Target, a phage gp6-like head-tail connector protein from Planctomycetia: MGLEVVTPAAVEPISVEEAKAHARILTDADDALVGVLCKAARRHVEARCNRSLAVQTYELSLHDMPAHGWPWELPRPPLVSVESIVVRGPDGSLGAVDPSAYRVVLGTPGLVAPVGAWPSAARGPAAVTVRYVAGWTPEELPEDARVALLMLVAHWYDRREPVAAGSLSEVPLAVDAPLGGIDWRTRG

Starting nanobody: QVQLVESGGGSVQAGGSLRLSCAASGYISSINEMGWFRQAPGKEREGVAALYVRVDFTYYADSVKGRFTVSLDNAKNTVYLQMNSLKPEDTALYYCAARRPSWFGSFSPGSIDYWGQGTQVTVSA

This is the structural model for those sequences.
């Protein structure tokens, strides 16, 4: 199973100005850095909570069609729309599933359910590919998510650590409380 | 953690009705989906009916569509299974089940976080 962002966020949920105000950053000299931190904070929370904090287009790749004809849940809610479901048939040909052959439930959770039965798929990489739009607009962003993003940016700015997705694993414990309100993943 | 307690099982003649209840308690705000499984002797546990807690979506196994209705009373944190037009093949141990959100989820035995103890339903010919 693989998840890829194919159209990234056009607008970050928190602005550079908002992040500077919260972190009490008085200089404009670090605006480029703060922008990078805002993006990194969003991506970090998205992965941690299985949420889309900005309107983005995702592509979900599956090795097989779900075994049963019951509905299945798309990652990174809230679901805004399903653009396509493409299946690699037993002969290796790709076919789009007619939208009338499935139902979509938007929001949290986002669901896709067959009207009848799902078509057969050849098992393997990208046997099923779902392209969909998910995420909150900036106006829709829950306050808990906003607080968490602001705290992360302030935290990383104080350390001025090099910013890369894997290098930002240090997160203050205070972030756990606001993230609990939006967390959409199984806690083990 | 969440605790699920079933009630309402029993014996009934074919064509009869029963209503199962499943009262949920504990940290129930974490629950995404609730529903019912059943297991007949010598068979695998199978999904019967389920609903999502946060959206208006219910679904049923083909074998029970039109006869069974699943519903939720949010005020009582109780899920019901109304079983009408019961058949001998509906005889099974019925389990209430609940799951939390997941990366990619469906209502299957492997995805269930909380199970009830089960309540027996017996339908005689």

The site centers on the target's W70–E73 loop, flanked by a hydrophobic patch around L60 and L62, another around V105 and L111, and W184 near the C-terminus. All three nanobody CDRs reach it. Numbering runs sequentially along each chain, without an antibody scheme.

Every effect comes from a model's scoring of a predicted interface, so structures and outcomes are computed, not measured. Each variant changes the reference, the best design so far, and replaces it only by outscoring it.

## Positions 59 and 99

What does Y59M+R99K do? Predicted affinity increases, and this variant becomes the reference. In CDR2, M59 keeps the tyrosine's contacts with target W70 and P71 and adds P114. In CDR3, K99 preserves the salt bridge to target E73. Flexible methionine may fit these rings better, but either change could be responsible.

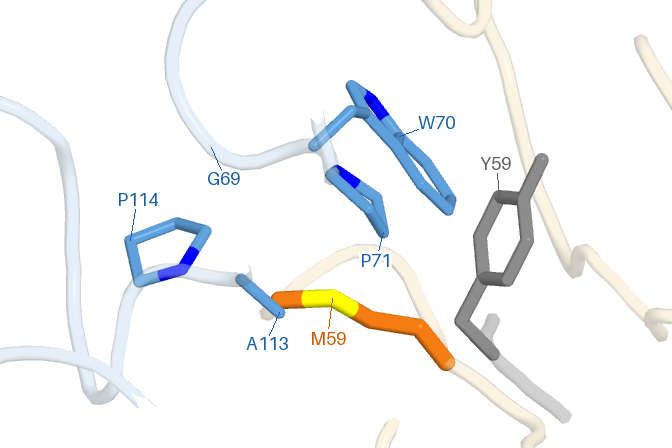
Y59M near target W70, P71 and P114, with the old side chain gray, the new one orange and target residues blue. In every panel, a dashed line is a polar contact in that particular model; the text follows the consensus of the predictions, so the two can differ.

## Positions 54, 101 and 104

How does R54N+P101S+F104I fare? It is far less likely to bind, by the model, which finds no reliable pose. In the reference, R54 and P101 rest against target W184, while F104 lies among target M1, L60, L62 and W72. Smaller replacements may weaken both patches at once.

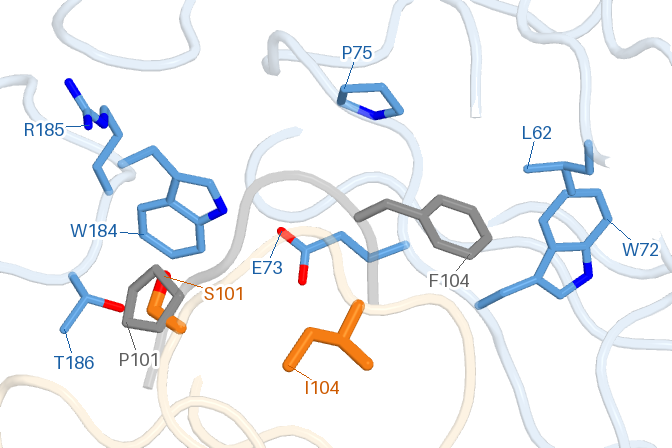
F104I and P101S with target L62, W72, W184 and T186.

## Position 99

What happens with K99R alone? Predicted affinity decreases sharply. The salt bridge to target E73 survives, but binder A50 loses target W70 and binder F104 loses target M1. Charge is evidently not enough, and arginine's bulkier tip may shift the surrounding fit.

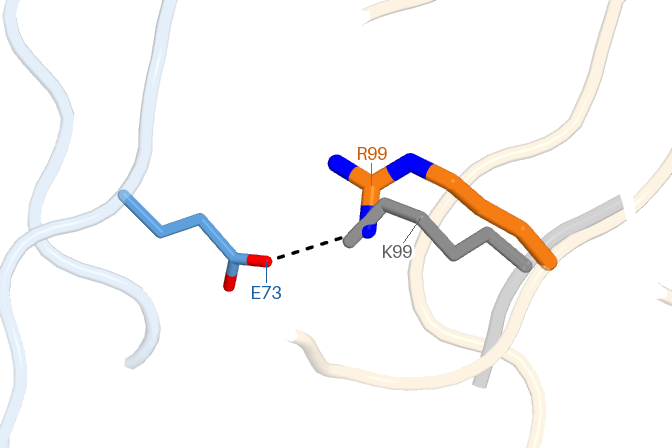
K99R beside target E73.

## Two threonines in CDR3

What about P101T+F104T? This pair is expected to reduce affinity greatly, and its placement becomes uncertain. Threonine offers neither proline's backbone restraint beside target W184 nor phenylalanine's broad surface against target L60 and L62. Either loss could matter.

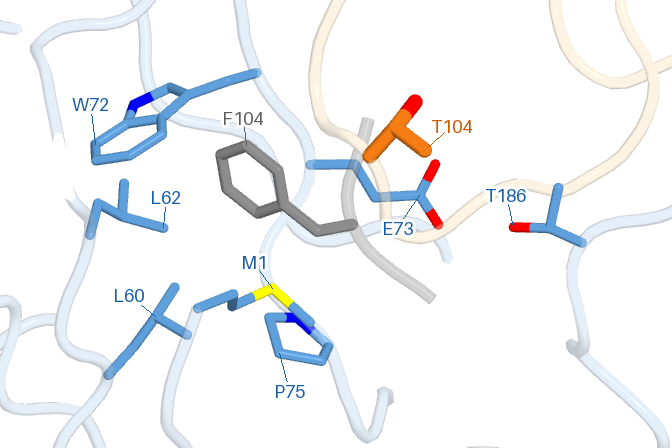
F104T among target M1, L60, L62 and W72.

## Positions 54, 57 and 105

Where does R54Q+F57Y+G105S land? It is far inferior by the score, with no dependable pose. The changes shorten the side chain on target W184, add a hydroxyl near target V105 and L111, and replace a glycine whose backbone hydrogen-bonds to target E73. Their effects cannot be separated here.

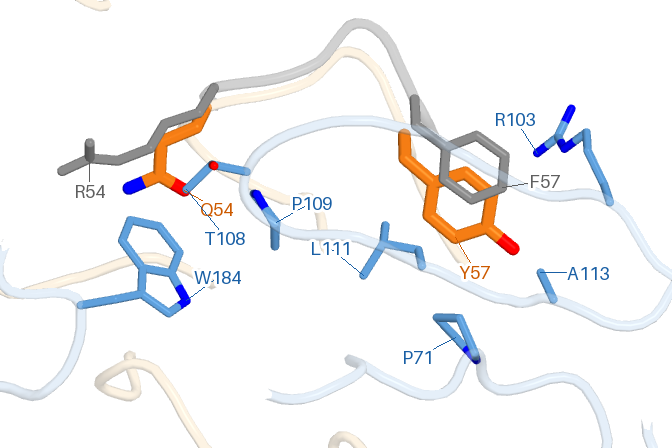
F57Y and R54Q near target R103, L111 and W184.

## Three ring side chains

What follows from F57Y+K99H+W103F? Predicted affinity falls steeply. H99, shorter than lysine and usually neutral, loses the salt bridge to target E73. Y57 gives up target R103 and V105. Binder F103 loses target L3 and N50, though it gains L62 and a backbone hydrogen bond to E73. The missing bridge is one plausible cause among several.

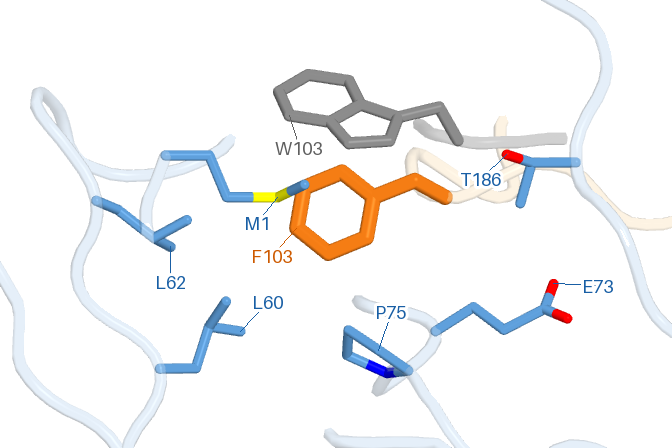
W103F near target M1, L60, L62 and P75, with the old binder laid onto the new pose.

## Positions 52, 101 and 104

How does Y52S+P101A+F104H compare? The model makes it much less likely to bind and cannot place it reliably. Serine removes a ring that lies against target P71, E73 and L111, alanine removes the proline ring on target W184, and histidine brings polarity to the leucine patch. Lost packing is a reasonable guess.

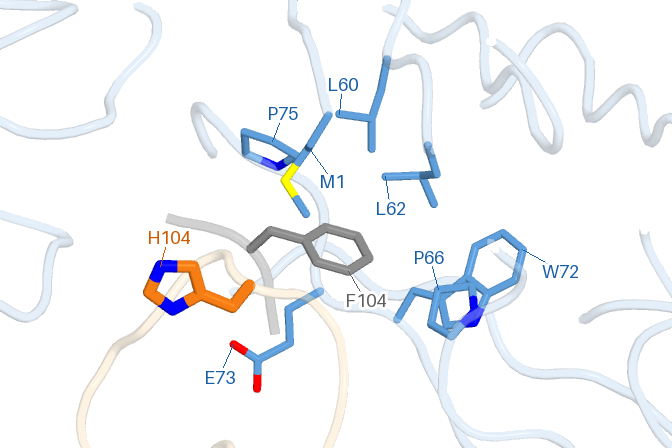
F104H near target L60, L62 and W72, with the variant laid onto the reference pose.

## Position 100

What does R100V do by itself? It is expected to enhance affinity and joins the reference. The arginine only grazes target T186, whereas valine packs against it. A compact, branched side chain may suit this edge of CDR3 better than a long, charged one with no partner.

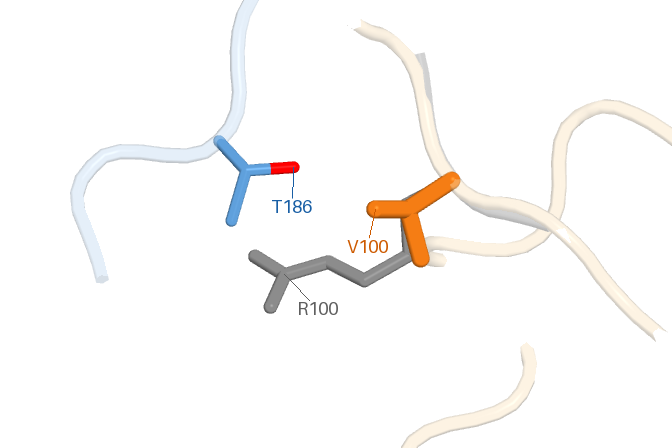
R100V beside target T186.

## Position 54

And R54N alone? Predicted affinity decreases by a large margin. R54 lies against target W184, while N54 merely brushes T108, P109 and W184. Arginine's reach and flat, cationic end suit a tryptophan ring, and asparagine probably falls short.

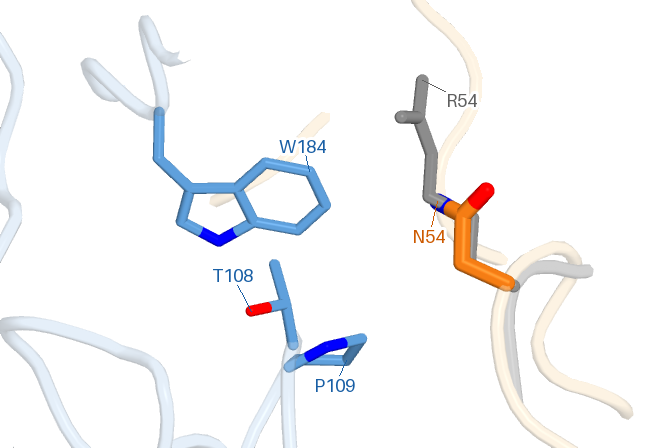
R54N with target T108, P109 and W184.

## Positions 32 and 105

What comes of N32H+G105S? The variant is greatly inferior by the score and has no trustworthy pose. In the reference, N32 in CDR1 and the G105 backbone in CDR3 both hydrogen-bond to target E73, and N32 also touches target W184. Both changes add bulk around E73, but without a pose the cause stays open.

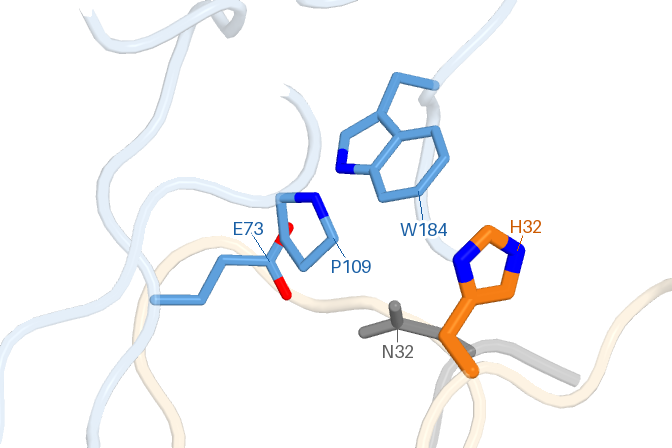
N32H near target E73, P109 and W184.

## Positions 54 and 105

How does R54N+G105S do? It is far less likely to bind, by the model, and no clear pose emerges. R54N is costly alone, probably through lost packing on target W184, so this says little about serine beside target E73.

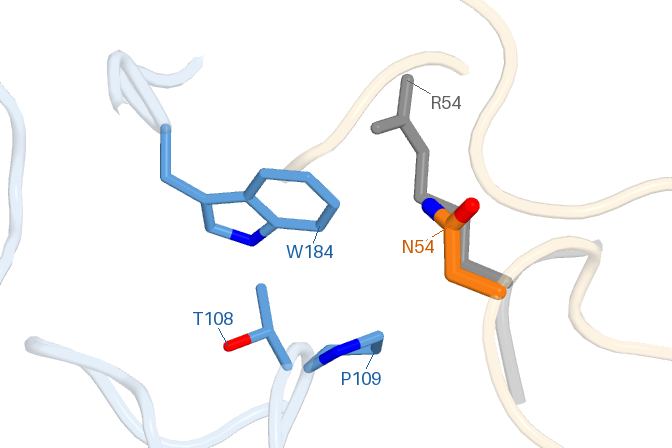
R54N near target T108, P109 and W184.

## Neighbors in CDR3

What is the effect of F104G+G105S? Predicted affinity drops heavily. Glycine gives up the F104 contacts with target M1, L60, L62, P66 and W72. The backbone hydrogen bond to target E73 moves to position 104, leaving S105 skimming target P71 and W72. The loop appears to rearrange without its aromatic anchor.

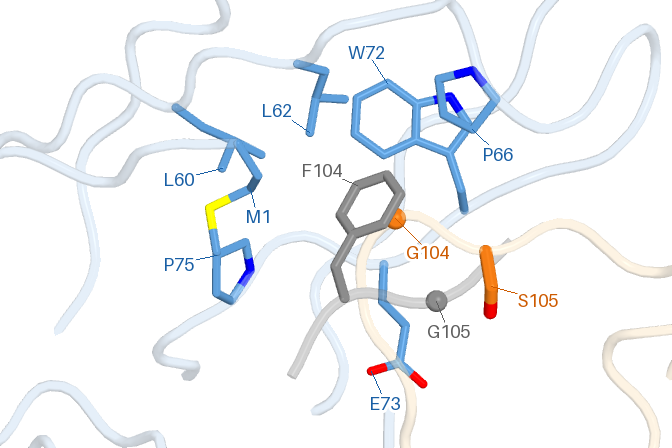
F104G and G105S with target L60, L62, W72 and E73.

## Positions 32, 33 and 105

What about N32H+E33V+G105S? This variant is superior by the score and becomes the reference. Binder E33 sits close to target E73, two negative charges together, and valine removes that pairing. H32 keeps the hydrogen bond to E73 and packs against target E73, P109 and W184. S105 retains the backbone bond to E73 and adds another hydrogen bond to it.

Only E33V separates this variant from N32H+G105S, so it makes the difference in this setting, probably by relieving repulsion.

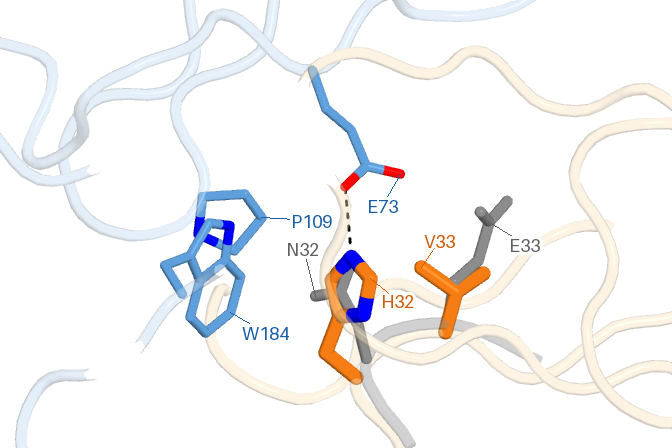
N32H and E33V around target E73, P109 and W184.

## Three charged side chains

How does M59R+V100E+S102D fare? It is expected to reduce affinity substantially. R59 keeps methionine's packing and adds hydrogen bonds to the backbone of target G69 and P114. E100 hardly meets the target, however, and D102 loses the backbone hydrogen bond to target N50. Binder H32 and Y52 also stop packing on target E73. New negative charge near E73 may contribute.

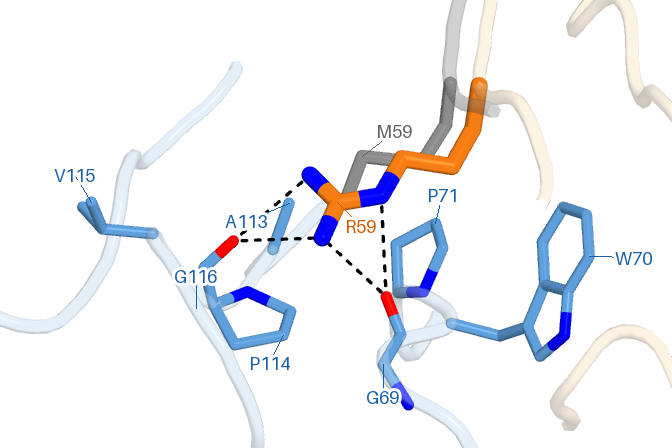
M59R with target G69, W70, P71 and P114.

## Positions 59 and 106

What does M59S+S106V bring? Predicted affinity is about unchanged, so the reference stays. S59 still touches target W70 and P71 but loses P114. V106 trades a hydrogen bond to the target P71 backbone for packing on target P66, W70 and W72. The gains and losses may cancel.

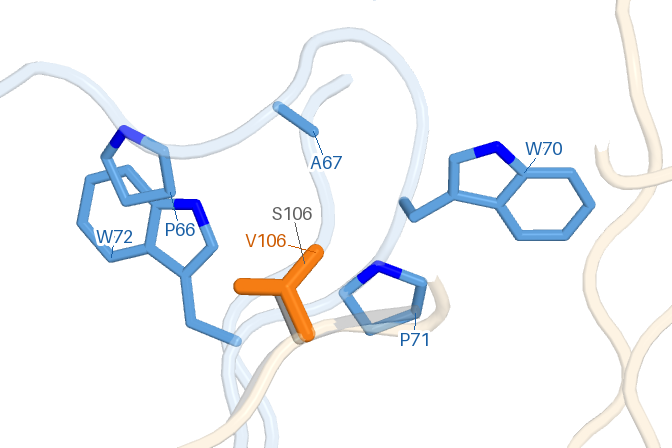
S106V among target P66, W70, P71 and W72.

## Positions 54, 100 and 101

Where does R54N+V100R+P101S come out? It is much less likely to bind, by the model, and its pose is unresolved. It alters two residues that rest on target W184 and undoes R100V. The earlier single changes at 54 and 100 point the same way, leaving the role of P101S unknown.

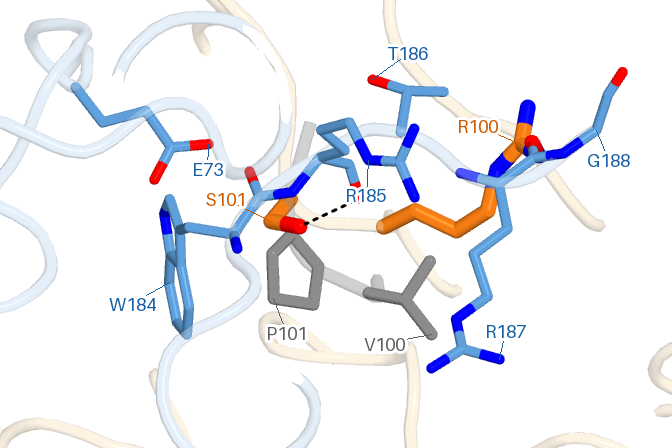
P101S and V100R near target W184, T186 and G188.

## What this target wants

The best design carries N32H+E33V+Y59M+R99K+R100V+G105S. It is far superior to the start by the score, with a confidently predicted interface.

Its sequence: QVQLVESGGGSVQAGGSLRLSCAASGYISSIHVMGWFRQAPGKEREGVAALYVRVDFTMYADSVKGRFTVSLDNAKNTVYLQMNSLKPEDTALYYCAAKVPSWFSSFSPGSIDYWGQGTQVTVSA

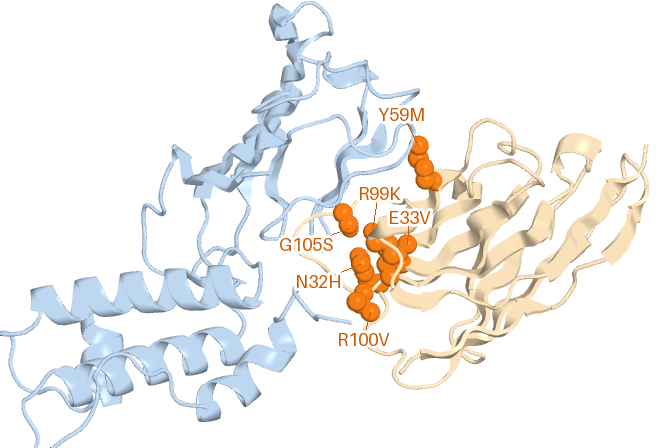
The whole complex, with the target pale blue, the binder pale orange and side chains that differ from the start as orange spheres.

The predictions favor surrounding target E73 with complementary partners: lysine at binder position 99, in preference to arginine, and hydrogen bonds from H32 and S105, provided position 33 is neutral like valine. They also favor R54 against target W184 and a compact valine at 100.

Hydrophobic packing carries much of the rest. Binder F104 covers target L60, L62 and W72, P101 meets target W184, and Y52 and F57 lie on target L111. Every variant replacing one of these scores far lower, though always with other changes present. Positions 59 and 106, near target W70 and P71, look more tolerant.

The predictions argue against acidic side chains near target E73, shortening R54, and trading the aromatic anchors for small or polar residues.